Point mutations in a minibinder against an actinomycete ester cyclase

The target is an ester cyclase from Actinomycetes.

Target sequence: MPQESELKTRVRQVWHAVWDDGDVDALDSLLADDFERTAHGSTHPLSAAEFKDAVRTTREAFPDLTTTVEDLIEQDGHLAIYWSSTGTHRNEFFGVPATNRQVNTYGSNFCTFTDGRLSKERVTWDPRQLLTALGITSLGDD

Starting binder sequence: SDDDEDKARFADIAVEAGFIFPPTGDPSVFTIVLEFLEKSKRLKKYLPEFKEILRKEPQVRYLVDN

In silico complex, binder last:
Amino acid sequence: MPQESELKTRVRQVWHAVWDDGDVDALDSLLADDFERTAHGSTHPLSAAEFKDAVRTTREAFPDLTTTVEDLIEQDGHLAIYWSSTGTHRNEFFGVPATNRQVNTYGSNFCTFTDGRLSKERVTWDPRQLLTALGITSLGDD
Amino acid sequence: SDDDEDKARFADIAVEAGFIFPPTGDPSVFTIVLEFLEKSKRLKKYLPEFKEILRKEPQVRYLVDN
Repeated sequence: MPQESELKTRVRQVWHAVWDDGDVDALDSLLADDFERTAHGSTHPLSAAEFKDAVRTTREAFPDLTTTVEDLIEQDGHLAIYWSSTGTHRNEFFGVPATNRQVNTYGSNFCTFTDGRLSKERVTWDPRQLLTALGITSLGDD
Repeated sequence: SDDDEDKARFADIAVEAGFIFPPTGDPSVFTIVLEFLEKSKRLKKYLPEFKEILRKEPQVRYLVDN
């Protein structure tokens, strides 16, 4: 159906504009006025403005940030996005001077559309990169 | 040196947590790091610095404001 293809196409275009090109205002064509972005189980959702700021901060620190939409599944006003992201830590980020490390993450977004606008986005992510950095398999009393 | 390795490990943890937060929108990633730093014998010394970093970020400062 053209509608399914059009929604997926629009989401891919906005996702790319926001994450890869830094055009965070491209979200304005997609987001509902009451848009909320949450992790699964979180009680503190991000607003559109907060999300835009987070994207800007990330792209300043990782100027080569790229995000890949690996899969996109749509049914009945819902959209599931499986994504991965990579970037190289070239500038200060969360108080940490540039490390020149490449970082990778991936996760899934479950999106609810209301009246053609994205109203809720729930996110599940893979913690393996963080757990590795925390040294879960090598923790001792060092 | 061990101190250099500890600084690098803290930097890795902070960078990974910060990189995960925007694409996920999950502030609990910082709660996980805070708990880890509190319990870590070697990295606990970075807890005040990490709390200050979070306090400066409007989206997550509530995690460290009482």

All structures and binding changes described here are computational predictions, not laboratory measurements.

The first candidate, F19L in helix 1 of the binder, is predicted to weaken binding greatly relative to the starting design, which serves as the reference. Binder F19 sits in a pocket formed by target T58, F62, L65, S85, T86, V103, N104 and T105. With leucine the binder cannot be placed reliably, so there are no new contacts to interpret. A smaller, branched side chain probably cannot fill the space that the flat ring occupies. F19 stays.

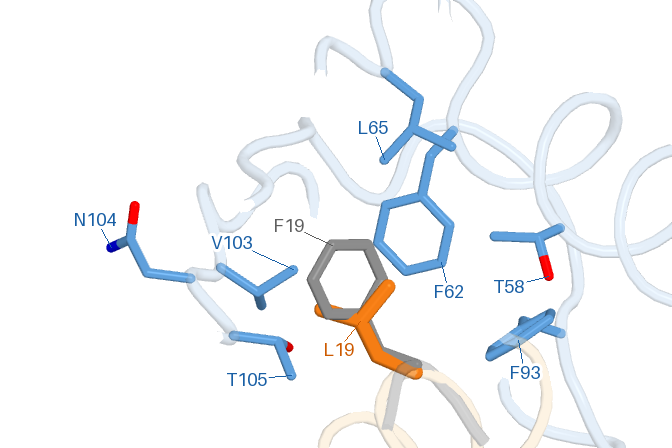
Binder F19L, with the old side chain in gray, the new one in orange, and target residues including F62, L65, V103 and T105 in blue. The close-ups each come from a single predicted structure, whose polar contacts are dashed; only those that persist from model to model count as bonds in the text.

P22Q, further along helix 1, is predicted to strengthen binding substantially. The proline rests against target A54 and hydrogen bonds through its backbone to target R37. Glutamine gives up that bond but keeps A54 and reaches target F93 and F94, which suggests that its length lets it lie against these aromatic rings. Elsewhere, binder P27 gains target S42, while binder E16 and F21 lose target V103 and L46, respectively. This candidate becomes the reference.

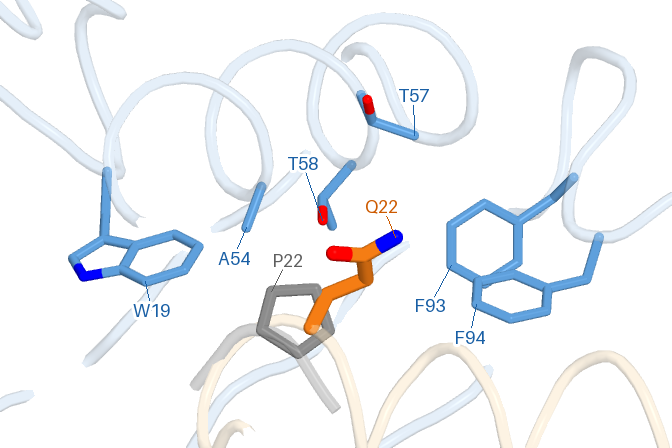
Binder P22Q beside target A54, T57, T58, F93 and F94.

With F19Y, the complex is predicted to be destabilized. Tyrosine preserves most of the packing in the pocket, including target F62, L65 and V103, but trades packing against target S85 and T86 for a hydrogen bond to S85. That bond may not repay the cost of fitting a hydroxyl into the pocket and stripping it of water. The reference keeps phenylalanine.

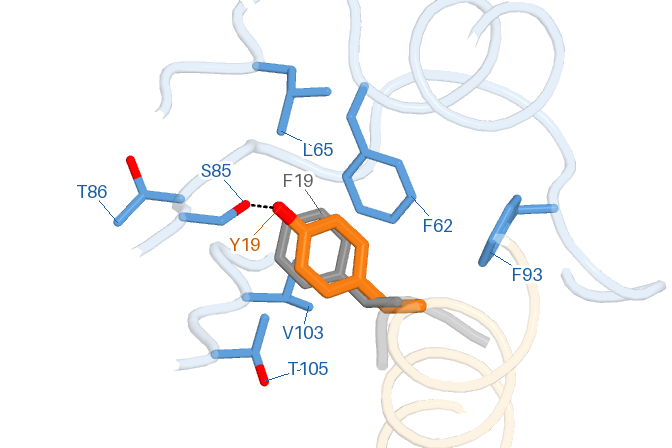
Binder F19Y among target F62, L65, S85, T86 and V103.

F36Y, in helix 2, leaves predicted binding about the same. Both rings lie against target L134, and tyrosine adds a hydrogen bond to that residue's backbone along with packing against target I136. There seems to be room for a hydroxyl here, but the added contacts bring no evident benefit, and the mutation is not carried forward.

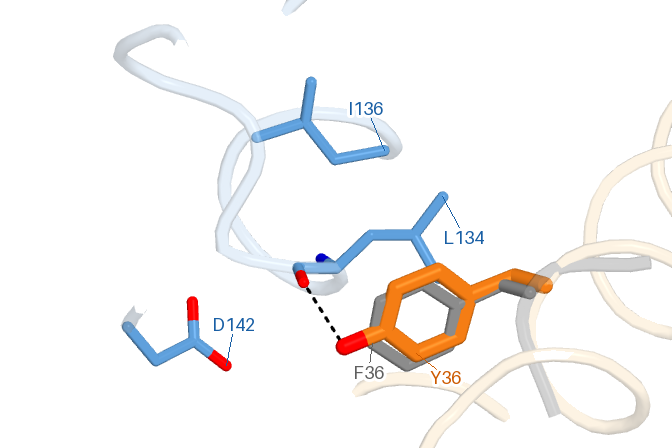
Binder F36Y with target L134, I136 and D142.

The helix 1 mutation V15Q is predicted to destabilize the complex severely. Valine nestles against target F62, H89 and V96. Glutamine forms hydrogen bonds to target H89 and T99 and touches V103, but leaves F62 and V96. Polar bonds appear to be a poor substitute for a compact nonpolar group on this largely hydrophobic patch, and V15 is retained.

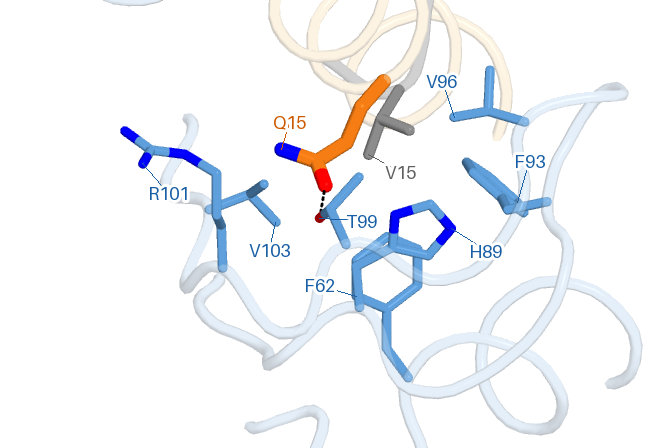
Binder V15Q near target F62, H89, V96, T99 and V103.

At the same position, V15L is predicted to weaken binding. Leucine holds on to target H89 and V96 and picks up F93, yet it loses target F62, just as glutamine does. Staying nonpolar may explain the milder penalty, while the shared loss suggests that valine's short, branched shape is what fits beside F62. The reference is unchanged.

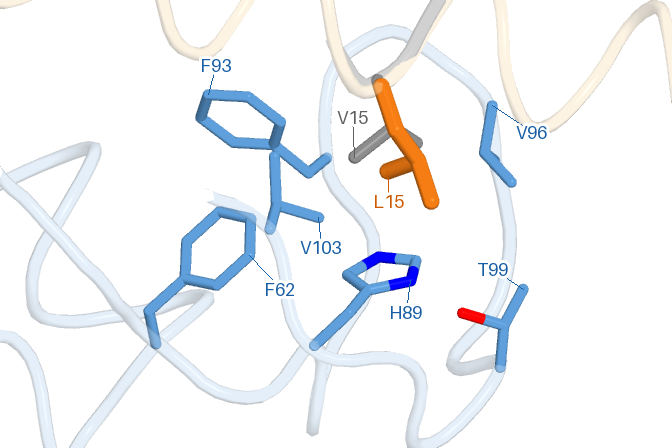
Binder V15L near target F62, H89, F93 and V96.

Q22N shortens the binder side chain by one methylene and is predicted to weaken binding sharply. Glutamine spans target A54, F93 and F94, whereas the asparagine candidate has no dependable bound arrangement. The earlier gain at this position therefore seems to require more than removing proline or supplying an amide, and reach is the likely difference. Q22 stays.

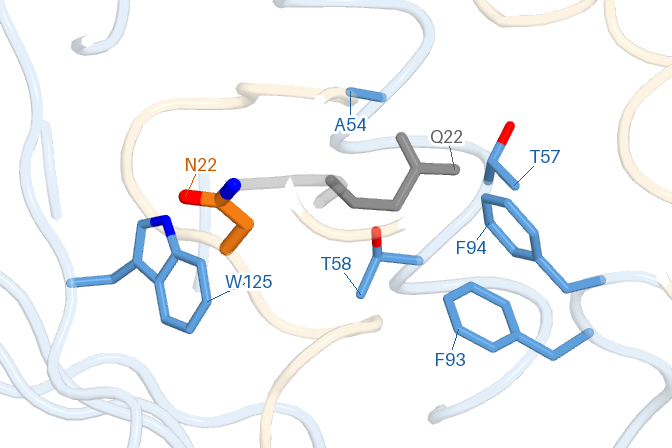
Binder Q22N laid onto the earlier design's pose, with target A54, T57, F93 and F94.

For F19I, the prediction is a strongly destabilized complex. Isoleucine touches target F62, F93, V103 and T105, but no longer meets T58, L65, S85, T86 or N104. The change also spreads: binder Q22 loses target A54 and F94, and binder P23 loses target W83. New contacts from binder V33, L54 and Q59 do not compensate. An underfilled pocket may alter how helix 1 sits, and the candidate is dropped.

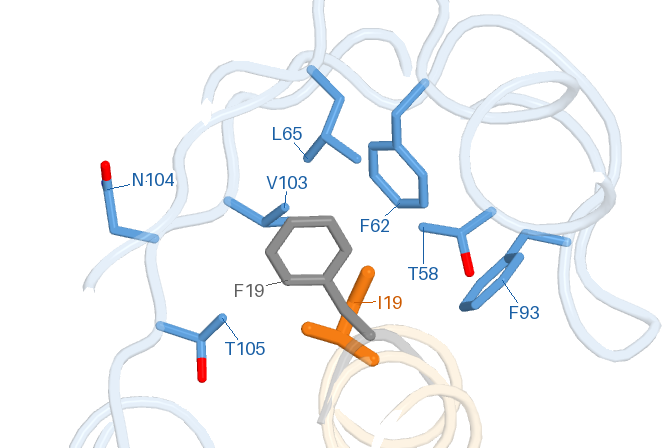
Binder F19I among target T58, F62, L65, F93, V103 and T105.

I53K, in helix 3, is predicted to weaken binding. Isoleucine lies against the target loop at F94 and G95. Lysine still touches F94 and hydrogen bonds to the G95 backbone. The packing around target F94 rearranges, with binder F50 and L54 gaining contact and binder Q22 losing it. Either that loss or a charge beside the aromatic ring could account for the penalty. I53 is kept.

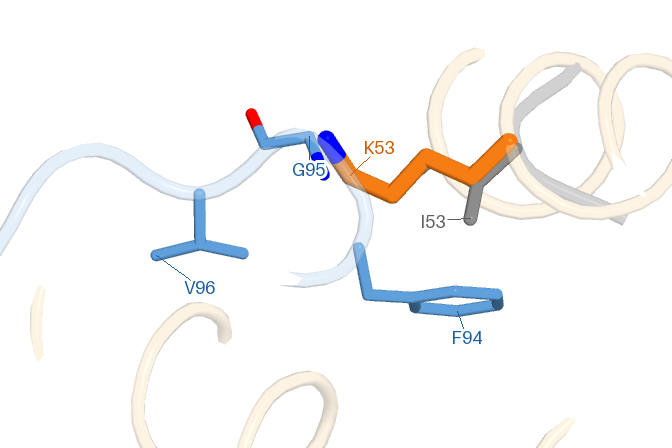
Binder I53K beside target F94, G95 and V96.

The loop mutation Y62Q makes no appreciable difference to predicted binding. In the reference, the tyrosine only grazes target T43, and glutamine finds no consistent partner on the target. This position appears to contribute little, so the large ring can go without obvious cost. With nothing gained, Y62 remains.

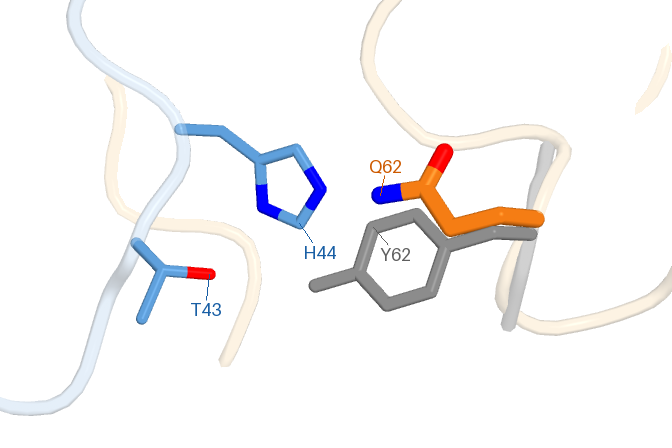
Binder Y62Q with target T43 and H44.

F19M is predicted to weaken binding by a wide margin. Methionine is long and flexible, but like isoleucine it touches only target F62, F93, V103 and T105, giving up the ring's contacts with T58, L65, S85, T86 and N104. Binder V15 also loses target H89, and binder T24 loses target W83. Hydrophobicity alone seems insufficient for this pocket, and the mutation is set aside.

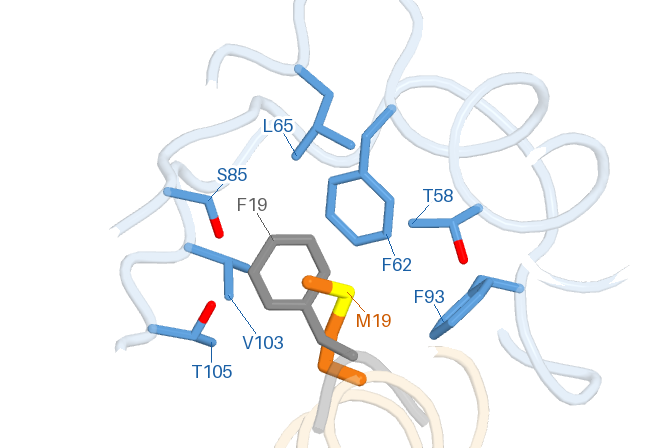
Binder F19M among target F62, L65, S85, F93, V103 and T105.

In helix 2, F30E is predicted to destabilize the complex greatly. Binder F30 meets target F94, ring against ring, and with glutamate the binder's placement becomes uncertain. A plausible reading is that a carboxylate, which prefers water, cannot replace an aromatic partner for this nonpolar surface. The reference keeps F30.

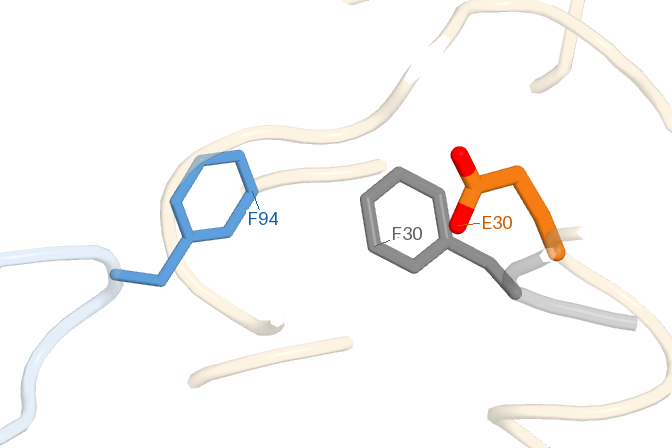
Binder F30E laid onto the earlier design's pose, next to target F94.

The candidate carrying F19K is predicted to have weakened binding. Lysine runs along target F62, V103 and T105 and hydrogen bonds to T105 and to both the side chain and backbone of S85, while the ring's packing on target T58 and L65 disappears. Binder Q22 gains target T57, and binder E16 loses target Q129. Lysine and tyrosine both bond to S85 and both cost less than leucine, isoleucine or methionine, so reaching the polar part of the pocket may offer partial compensation. F19 is retained.

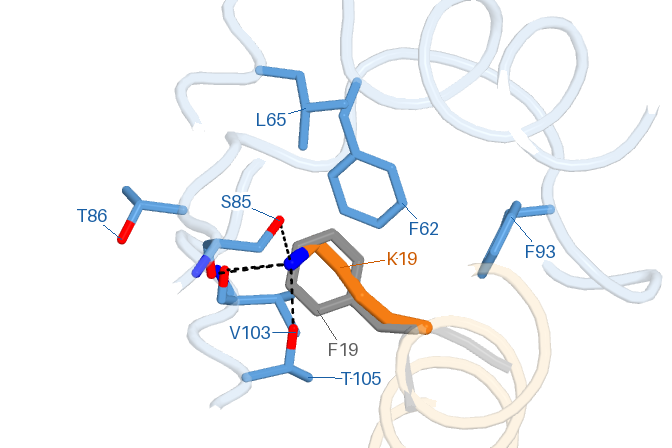
Binder F19K among target F62, S85, T86, V103 and T105.

Predicted stability is essentially unchanged by E57N, in the loop after helix 3. Glutamate leans on target F94, while the shorter, neutral asparagine only brushes it. Neither this contact nor the negative charge seems to matter much, even though other binder residues facing the same ring are sensitive to mutation. E57 stays.

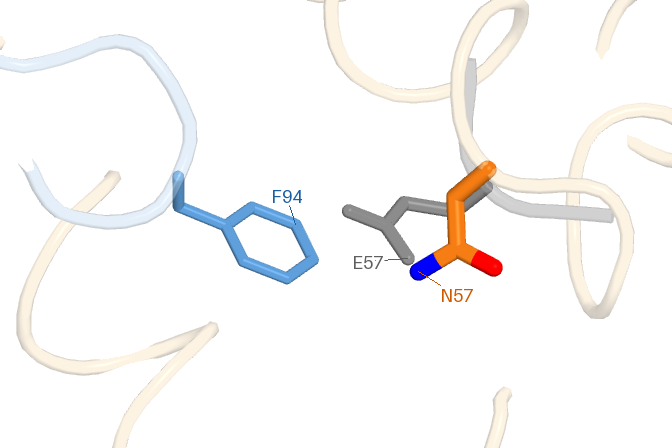
Binder E57N next to target F94.

V29E, in helix 2, is predicted to weaken binding drastically. Valine sits against target W125 and L130, and the glutamate candidate yields no trustworthy model of the complex. As at binder position 30, the likely cause is a negative charge placed on a hydrophobic surface that offers little in exchange for lost hydration. The mutation is discarded.

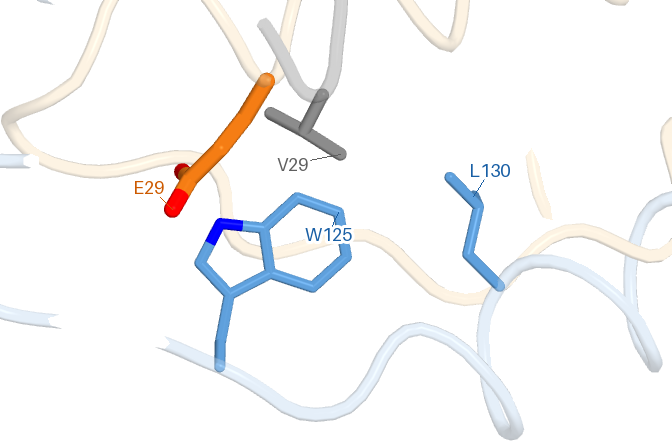
Binder V29E laid onto the earlier design's pose, with target W125 and L130.

The loop mutation Q59F is predicted to destabilize the complex strongly. Glutamine makes only glancing contact with target L46 and E50, and phenylalanine packs against both. These contacts do not explain the result, though they show that fuller local packing can accompany a poorer prediction overall. Q59 is kept.

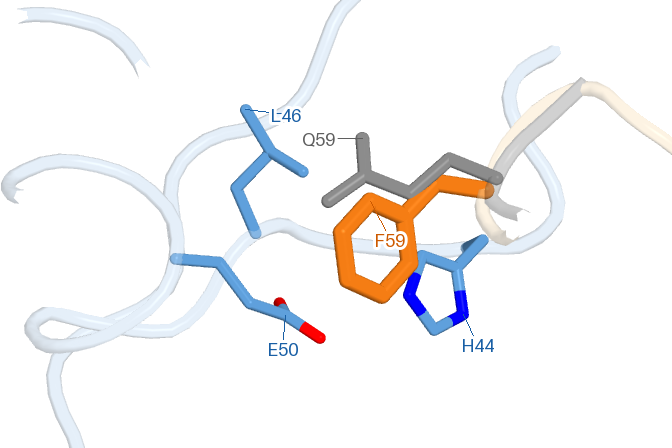
Binder Q59F near target H44, L46 and E50.

P23K, near the end of helix 1, is predicted to stabilize the complex. Lysine preserves the proline's packing against target W19 and W83 and its backbone hydrogen bond to target R37. It also extends to target S85 and hydrogen bonds to both S85 and T67. The site appears to suit a side chain with a nonpolar stem for the tryptophans and a donor at its tip for the hydroxyls. In addition, the backbone of binder Q22 now bonds to target R37, and binder Q59 settles against target L46. This candidate, which also carries P22Q, becomes the reference.

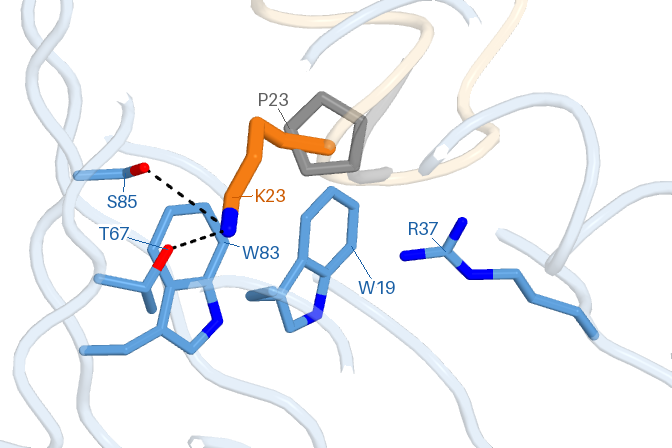
Binder P23K among target W19, R37, T67, W83 and S85.

D26N, in the loop between helices 1 and 2, leaves predicted binding about level with the reference. Asparagine packs against target A39 and W125 as aspartate does, but the hydrogen bond to W125 is lost, as is the backbone bond from binder Q22 to target R37. Neither those bonds nor the charge appears essential in this setting. D26 remains.

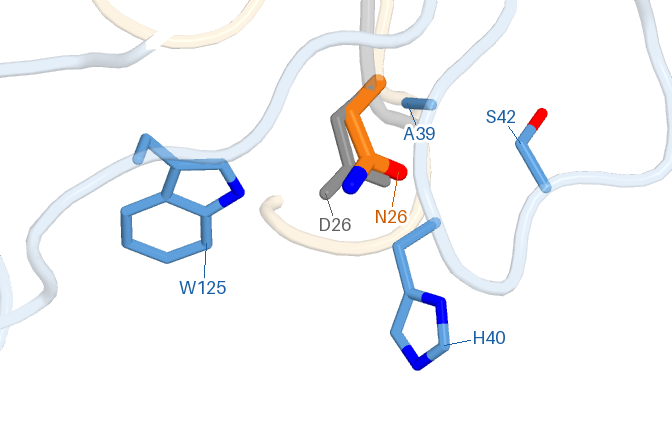
Binder D26N with target A39, H40, S42 and W125.

The best design overall carries P22Q and P23K. It is predicted to bind much more strongly than the starting design, and its interface is modelled with confidence.

Final binder sequence: SDDDEDKARFADIAVEAGFIFQKTGDPSVFTIVLEFLEKSKRLKKYLPEFKEILRKEPQVRYLVDN

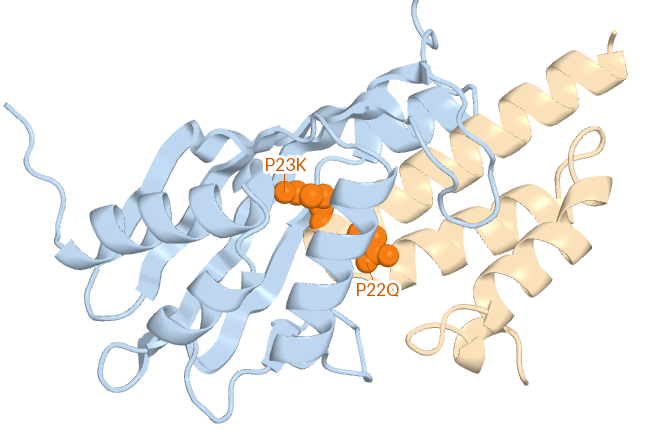
The whole final complex, with the target in pale blue, the binder in pale orange, and the mutated side chains Q22 and K23 as orange spheres.

Against this target, the predictions favor an interface built around helix 1 of the binder. Position 19 does best with phenylalanine, in the pocket lined by target F62, L65, V103 and T105, and position 15 with a compact valine against target F62, H89 and V96. Position 22 favors glutamine, apparently for its reach to target F93 and F94. Position 23 favors lysine, which passes target W19 and W83 to hydrogen bond with T67 and S85.

Around this helix, the predictions favor nonpolar cover: binder V29 on target W125 and L130, and binder F30 and I53 on target F94. Binder positions 26, 36, 57 and 62 each tolerate the one substitution tried, without benefit. The changes to avoid are charges at binder positions 29, 30 and 53, any of the tested replacements for F19, a longer side chain at 15, a shorter amide at 22 and phenylalanine at 59. New hydrogen bonds look most useful when existing packing is preserved, and even then they do not guarantee stronger predicted binding.